Mutations in an antibody Fv modelled against a bacterial thioredoxin

The target is a thioredoxin from a Berkelbacteria bacterium: MSHVTSVTDAEFSTKVLEASKTKPVVVDFWAEWCGPCVAMAPTLEAVSAQFSDQVSFYKHNVDEQPLSPQQYSVMSIPTLIFFKNGLPASQLVGLVEKETLIKQVEQLIG

The starting Fv has the following heavy chain (HC) and light chain (LC) variable domains: VH: EVQLVESGGGLVKPGGSLRLSCAASGYIDPTAPVHWVRQAPGKGLEWIGYIGQDGGLLHYNEKFKTRFTISVDKAKNSAYLQMNSLRAEDTAVYYCTRARKGKLHSAYWGQGTLVTVSS VL: DIQMTQSPSSLSASVGDRVTITCRASEDILGFFAWYQQKPGKVPKLLIYDADTLETGVPSRFSGTGSGTDYTLTISSLQPEDVATYFCQQVFDPPLTFGQGTKLEIK

This is the structural model for those sequences.
């Protein structure tokens, strides 16, 4: 099944910020109309499955849930924001290759 | 009924500036972005850029990025195209367009406003 | 940038003819694709979105097919009111490029 589940603006503090204090969290900011977002989905799913014990992965629909993208200055999509210790630690903007995503996730873990 | 009305076109000399407006009436999903598209006389369609209704998610065709600025005023249900350093090749009809929710294609088109850049 | 190449650039056909217009993307656009019709002196109008979905109010003689890089617009039986320039557009990745257009005339 999918290891990348949806997160809403209402859930963001709990599932992303607070949860990242014990287990790092990656959030994929996306929209249905975004071609590169759709193209990246298989890569994100594969990486999320590989690291599911160590990192939690969410997707956040910017059309349905506009507050978190605004708060974190998401200006283009796809954007992946990496959260650790209740704070954004890094980000990747645009369509990324699997190897780049894995490297960033490994850095997030420490 | 959805209507988009562009305004602000006219004759301007090279190097000049114009600000185009796009007013919307009727219901359009607030998550749908606004596009600007132009068509030179007798030529094809050229995409300029889009902006989301909250001012985020902004993309330009790199051809225009240094001279054109897209903005929105959500309270007035309006979008704007600021054009600076205009050149003769910018002569065109300028359209604003809108998609439907979850889509990016141009479902709604205004009637366009003509910009003529000539000395 | 993704280039969209339409073929043919222009064409003349008789009323009742089957007309086919093609559009090729320079890379896979995953069906993020639309066709527009612009009648002489009018503004463009959406005909088909998502490669094969007919816009409301568009006559059923129009259809779209395609995937990947190759997309086709078909008019099953050309009518006089179909005189127009037809444009394709990819909506996969900015810049959201249009094809150069195909001008369709009646013989």

Residues are numbered sequentially along each chain, not by an antibody scheme, and those without an HC or LC label belong to the target. The site includes the redox motif typical of thioredoxins. It comprises loop residues Glu32, Trp33, Cys34, Val62, Asp63 and Val74 to Ile77, and helical residues Gly35, Pro36, Val38, Ala39 and Gln70.

All structures are predictions, and every effect comes from comparing computed interfaces, not from measurement. Each trial is judged against the parent sequence, meaning the best design up to that point.

Trial 1. With HC L57G, in CDR-H2, the modelled interface deteriorates sharply. HC Leu57 lies against Trp33 and Ile77 in the parent sequence, whereas the glycine variant cannot be placed on the target with confidence. The leucine probably supplies a hydrophobic link between these two target loops, which glycine has no side chain to replace. The starting design is kept.

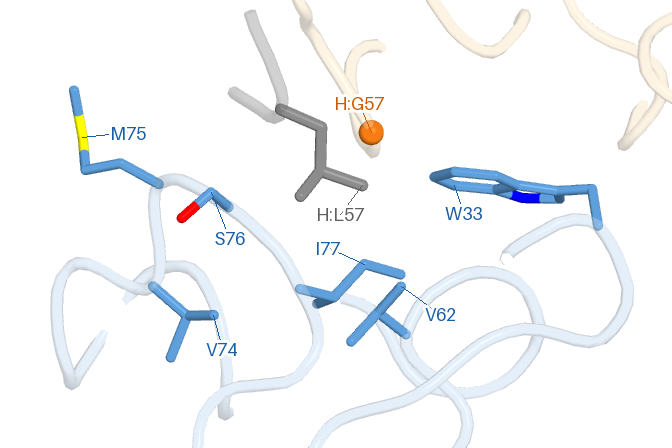
HC L57G beside Trp33, Met75, Ser76 and Ile77, with the old side chain in gray, the new one in orange and target residues in blue. Only one of the repeated predictions is pictured each time, with dashes for its possible hydrogen bonds; the text follows the consensus of the predictions, so the two can differ.

Trial 2. HC G102N and HC L104G are introduced together in CDR-H3, and the modelled interface deteriorates. HC Gly102 only grazes Glu32 and Trp33, while the asparagine rests against Glu32 and hydrogen-bonds to it. HC Pro33 also gains contact with Trp33, but position 104 goes from firm contact with that ring to almost none. Losing the leucine's nonpolar surface may outweigh the gains, although the two mutations are not separated. Neither is retained.

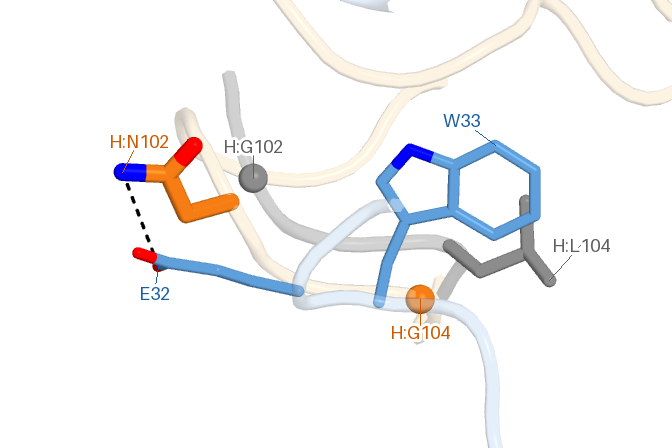
HC G102N and HC L104G with Glu32 and Trp33.

Trial 3. Combining HC K101Y in CDR-H3 with LC F92Y in CDR-L3 makes the modelled interface much worse, and no reliable pose emerges. In the parent sequence, HC Lys101 has no consistent target contact. LC Phe92 covers Gly35, Pro36 and Ala39, and its backbone hydrogen-bonds to that of Gly35. An added hydroxyl could be awkward on this nonpolar patch, but the HC mutation could also be responsible. Both are discarded.

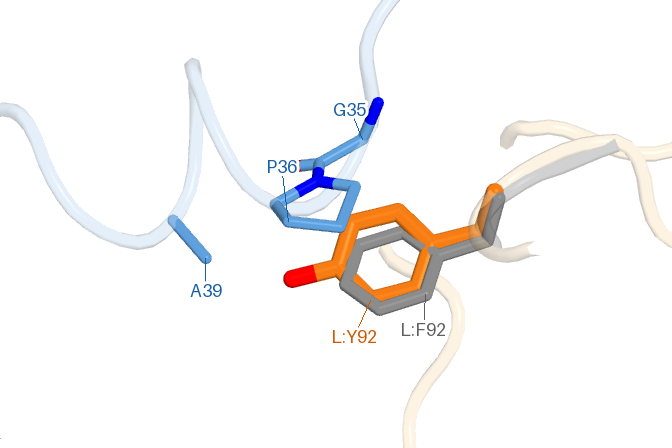
LC F92Y overlaid on the parent pose, with Gly35, Pro36 and Ala39.

Trial 4. HC G102K improves the modelled interface. Where glycine has only marginal contact with Glu32 and Trp33, lysine lies along Glu32 and forms salt bridges with Glu32 and Glu64. A long, positively charged side chain appears to suit this acidic edge of the site. The variant becomes the parent sequence.

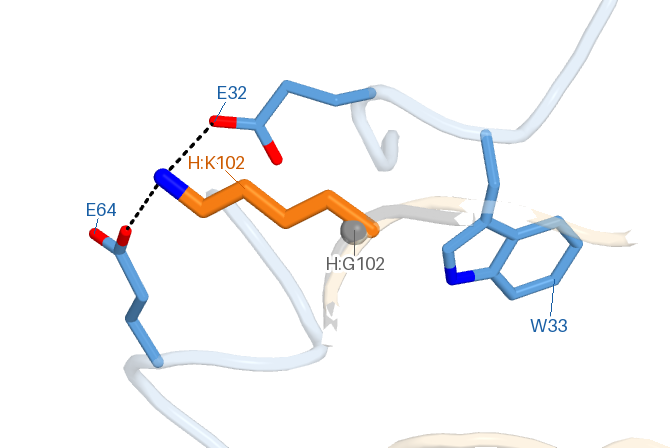
HC G102K with Glu32, Trp33 and Glu64.

Trial 5. LC F92T causes a large deterioration in the modelled interface. The phenylalanine's contacts with Gly35, Pro36 and Ala39 give way to a complex whose arrangement is uncertain. Threonine is short, polar and branched near the backbone, so it probably cannot cover the start of this helix as a flat ring does. LC Phe92 stays.

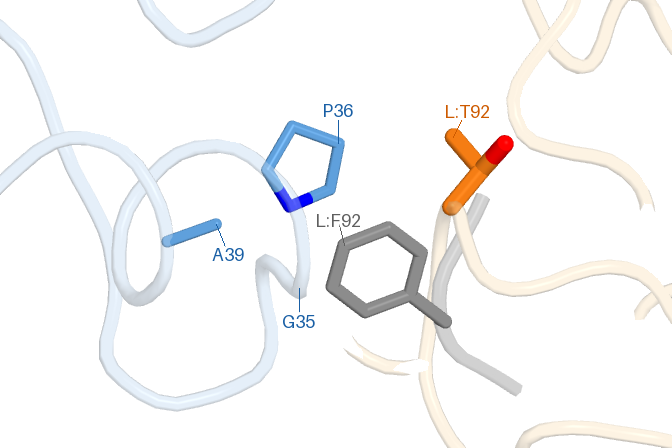
LC F92T with Gly35, Pro36 and Ala39.

Trial 6. HC T31V in CDR-H1 and HC K103R in CDR-H3 together leave the modelled interface essentially unchanged. Valine sits against Asp63 as the similarly shaped threonine does, suggesting that the hydroxyl matters little. Arginine preserves the lysine's charge and, like it, only brushes Trp33. The pair is not carried forward.

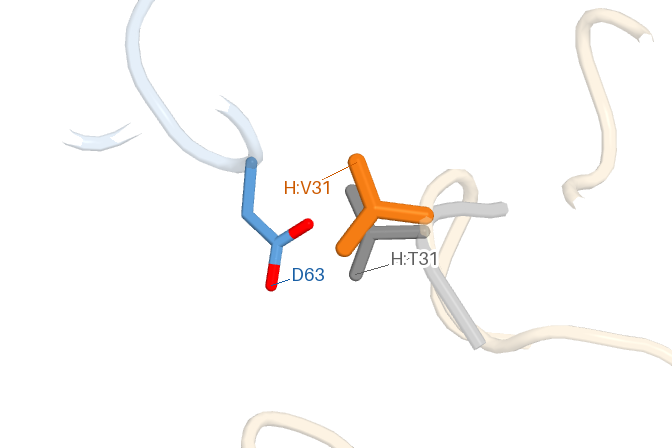
HC T31V with Asp63.

Trial 7. After HC L104I, the modelled interface holds steady. Isoleucine keeps the leucine's contact with Trp33, consistent with either aliphatic isomer serving here. Elsewhere, LC Phe92 loses its backbone hydrogen bond to Gly35 and its contact with Pro36, without an evident net cost. The parent sequence keeps its leucine.

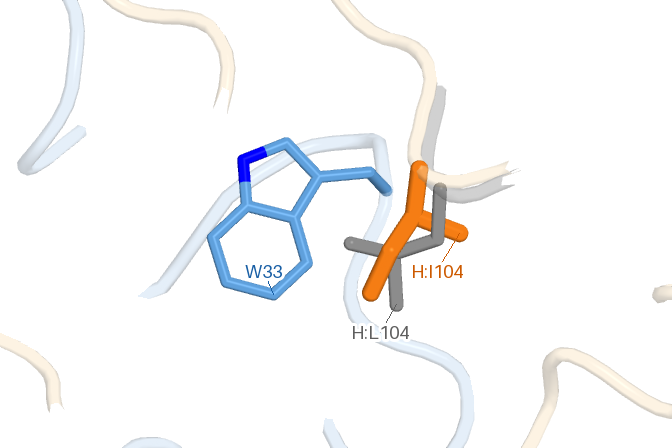
HC L104I with Trp33.

Trial 8. HC G52R, in CDR-H2, has no appreciable effect on the modelled interface. The glycine has no regular target contact, whereas arginine forms a salt bridge with Asp63 and a hydrogen bond to the Val62 backbone. In addition, HC Leu58 gains a backbone hydrogen bond with Met75, and HC His59 meets Ser76. The contacts do not explain the lack of benefit, though desolvating and ordering an arginine may offset them. The mutation is dropped.

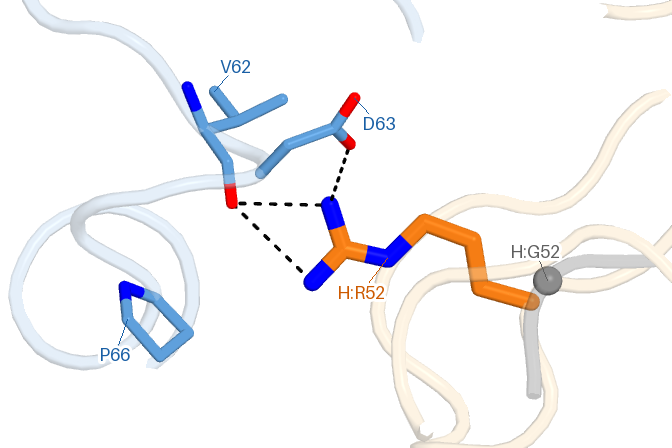
HC G52R with Val62, Asp63 and Pro66.

Trial 9. With LC F92E, the modelled interface deteriorates severely. No trustworthy pose remains, so the new contacts cannot be described. Glutamate removes the ring that covers Gly35, Pro36 and Ala39, and presumably offers a poorly matched charge to these nonpolar residues. The parent sequence is unchanged.

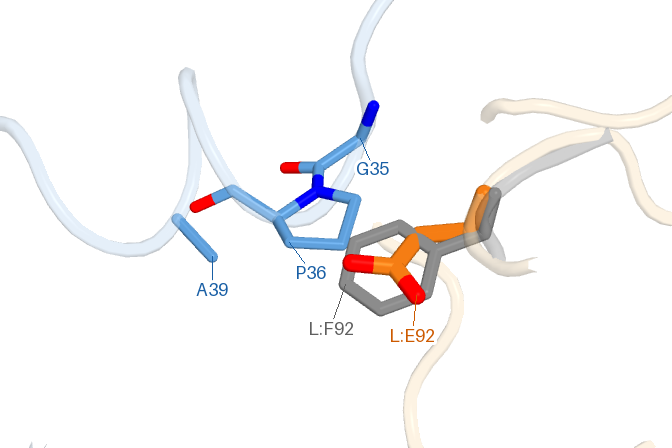
LC F92E overlaid on the parent pose, with Gly35, Pro36 and Ala39.

Trial 10. LC L30F and LC F32I, both in CDR-L1, produce a far poorer modelled interface. In the parent sequence, LC Leu30 touches Ala39, and LC Phe32 lies against Trp33, Gly35 and Val38. The variant has no dependable placement. Both positions remain hydrophobic, which suggests that shape matters along this helix, but the loss cannot be assigned to either mutation. Neither is kept.

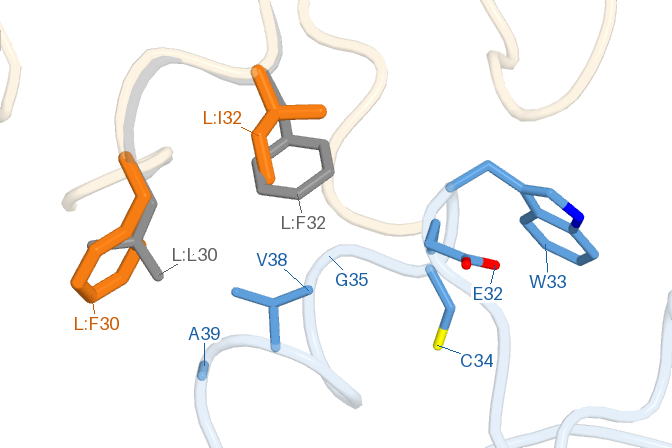
LC L30F and LC F32I overlaid on the parent pose, with Trp33, Gly35, Val38 and Ala39.

Trial 11. When HC P30S in CDR-H1 is paired with HC G56F in CDR-H2, the modelled interface improves. Position 30 has no persistent target contact as either proline or serine. Position 56 has none as glycine, but phenylalanine reaches Gln70 and Met75, and HC Pro33 also comes against Trp33. The added aromatic surface is a plausible cause, although an indirect effect of serine on loop shape cannot be excluded. Both mutations enter the parent sequence.

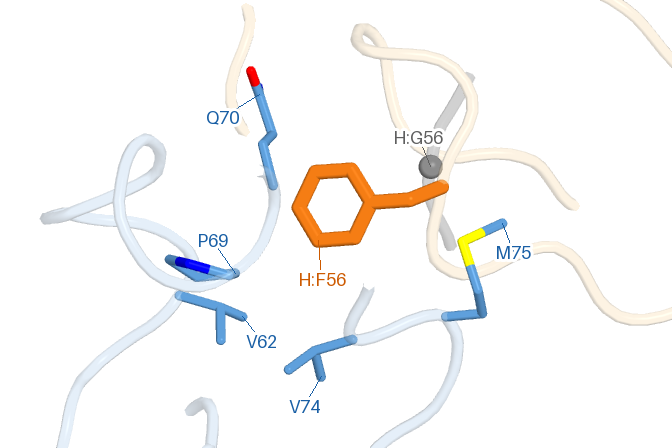
HC G56F with Val62, Pro69, Gln70, Val74 and Met75.

Trial 12. HC L57V with HC L104Q makes the modelled interface deteriorate greatly. In the current parent sequence, HC Leu57 contacts Trp33, Ser76 and Ile77 and shares a backbone hydrogen bond with Met75. The shorter valine retains only Trp33. Glutamine at 104 still lies against Trp33, as leucine does, and adds a hydrogen bond to its backbone. Insufficient reach at 57 would agree with trial 1, but a polar group at 104 may also contribute. The pair is discarded.

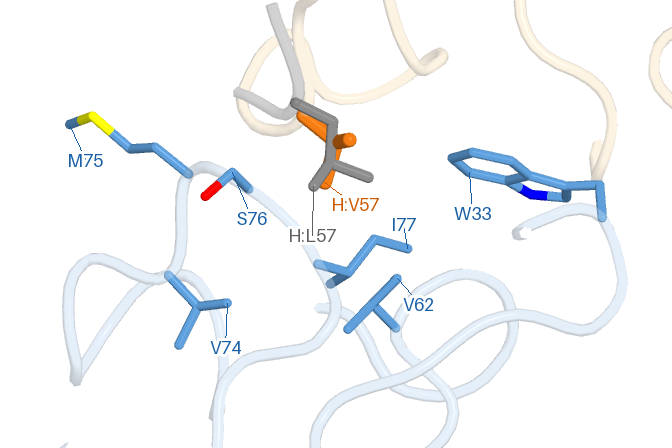
HC L57V with Trp33, Met75, Ser76 and Ile77.

Trial 13. The modelled interface responds to HC P33M, in CDR-H1, with an improvement. Both proline and methionine contact the target's Trp33. HC Leu57 gains contact with Met75, while HC Lys102 loses its salt bridge to Glu32. The flexible, sulfur-containing side chain may fit the indole more closely, though the contacts alone do not establish this. The mutation is carried forward.

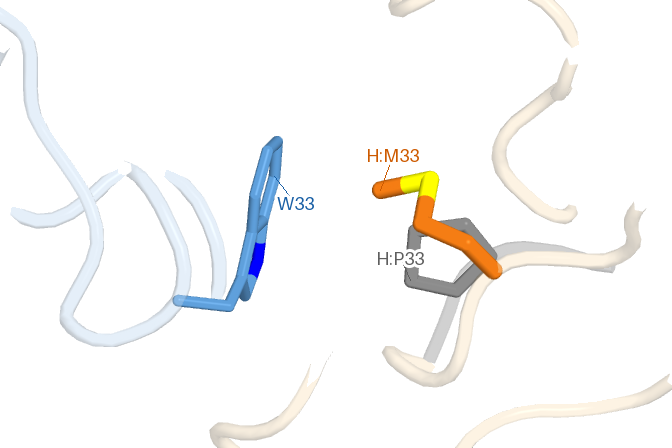
HC P33M with the target's Trp33.

Trial 14. HC L58D, in CDR-H2, leaves the modelled interface about level with that of the parent sequence. The leucine's backbone hydrogen bond with Met75 is replaced by only a glancing contact. That bond and the leucine side chain therefore seem to contribute little net benefit. The mutation is not adopted.

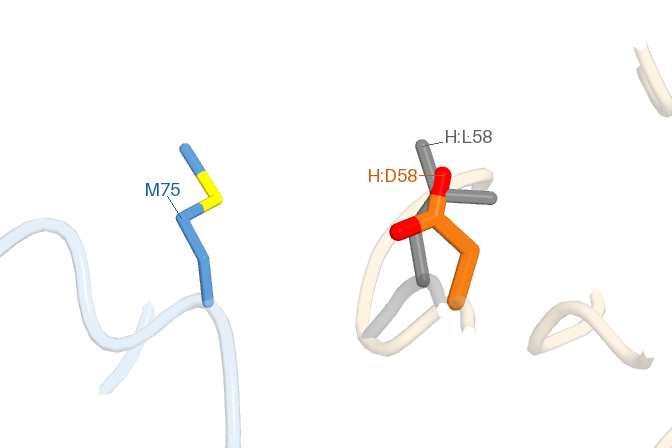
HC L58D with Met75.

Trial 15. LC F92L leads to a steep deterioration of the modelled interface. Leucine touches Gly35 but loses Pro36, Ala39 and the backbone hydrogen bond. LC Leu30 also loses Ala39 and HC Leu57 loses Met75, although HC Lys102 regains its Glu32 salt bridge. Hydrophobicity alone appears insufficient, and the broad, flat phenyl ring probably matters. LC Phe92 is retained.

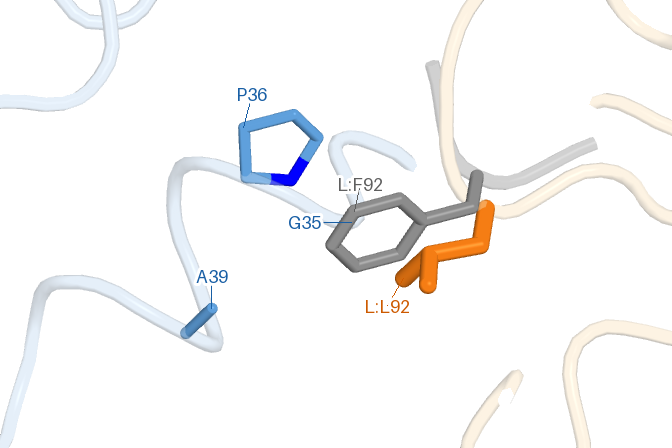
LC F92L with Gly35, Pro36 and Ala39.

The best design overall is that of trial 13, which carries HC P30S, P33M, G56F and G102K with an unchanged LC: VH: EVQLVESGGGLVKPGGSLRLSCAASGYIDSTAMVHWVRQAPGKGLEWIGYIGQDGFLLHYNEKFKTRFTISVDKAKNSAYLQMNSLRAEDTAVYYCTRARKKKLHSAYWGQGTLVTVSS VL: DIQMTQSPSSLSASVGDRVTITCRASEDILGFFAWYQQKPGKVPKLLIYDADTLETGVPSRFSGTGSGTDYTLTISSLQPEDVATYFCQQVFDPPLTFGQGTKLEIK

Its modelled interface is confidently predicted and far better than that of the starting design.

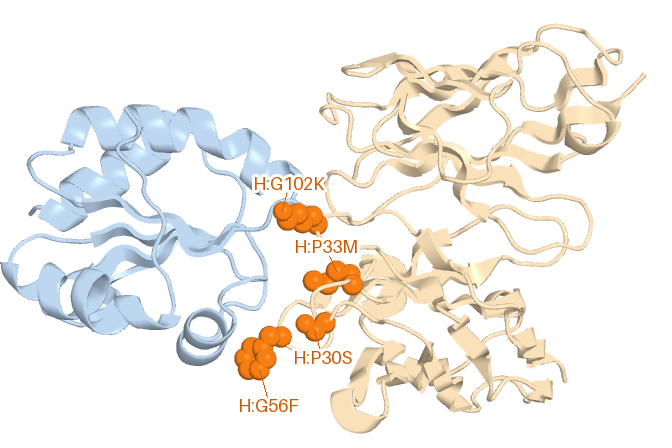
The final complex, with the target in pale blue, the binder in pale orange and side chains that differ from the start as orange spheres.

The predictions favor a binder that surrounds Trp33 with hydrophobic and aromatic side chains: HC Met33, Tyr50, Leu57 and Leu104, with isoleucine tolerated at 104. HC Leu57 also reaches the Met75 loop, and both variants that shorten it fare much worse. On the helix from Gly35 to Ala39, the models favor LC Phe92, flanked by LC Leu30, Phe32 and Asp93. Threonine, glutamate and leucine at 92 are each strongly disfavored, as is tyrosine in the one combination tried.

At the edges, the models favor lysine at HC 102, which rests against Glu32 although its salt bridges do not persist. They also favor HC Phe56, tested only with HC Ser30, beside Gln70, which receives a hydrogen bond from HC Asp54. The predictions argue against shrinking the central hydrophobic side chains, exchanging the aliphatic and aromatic residues of CDR-L1, or assuming that extra polar contacts will improve the interface.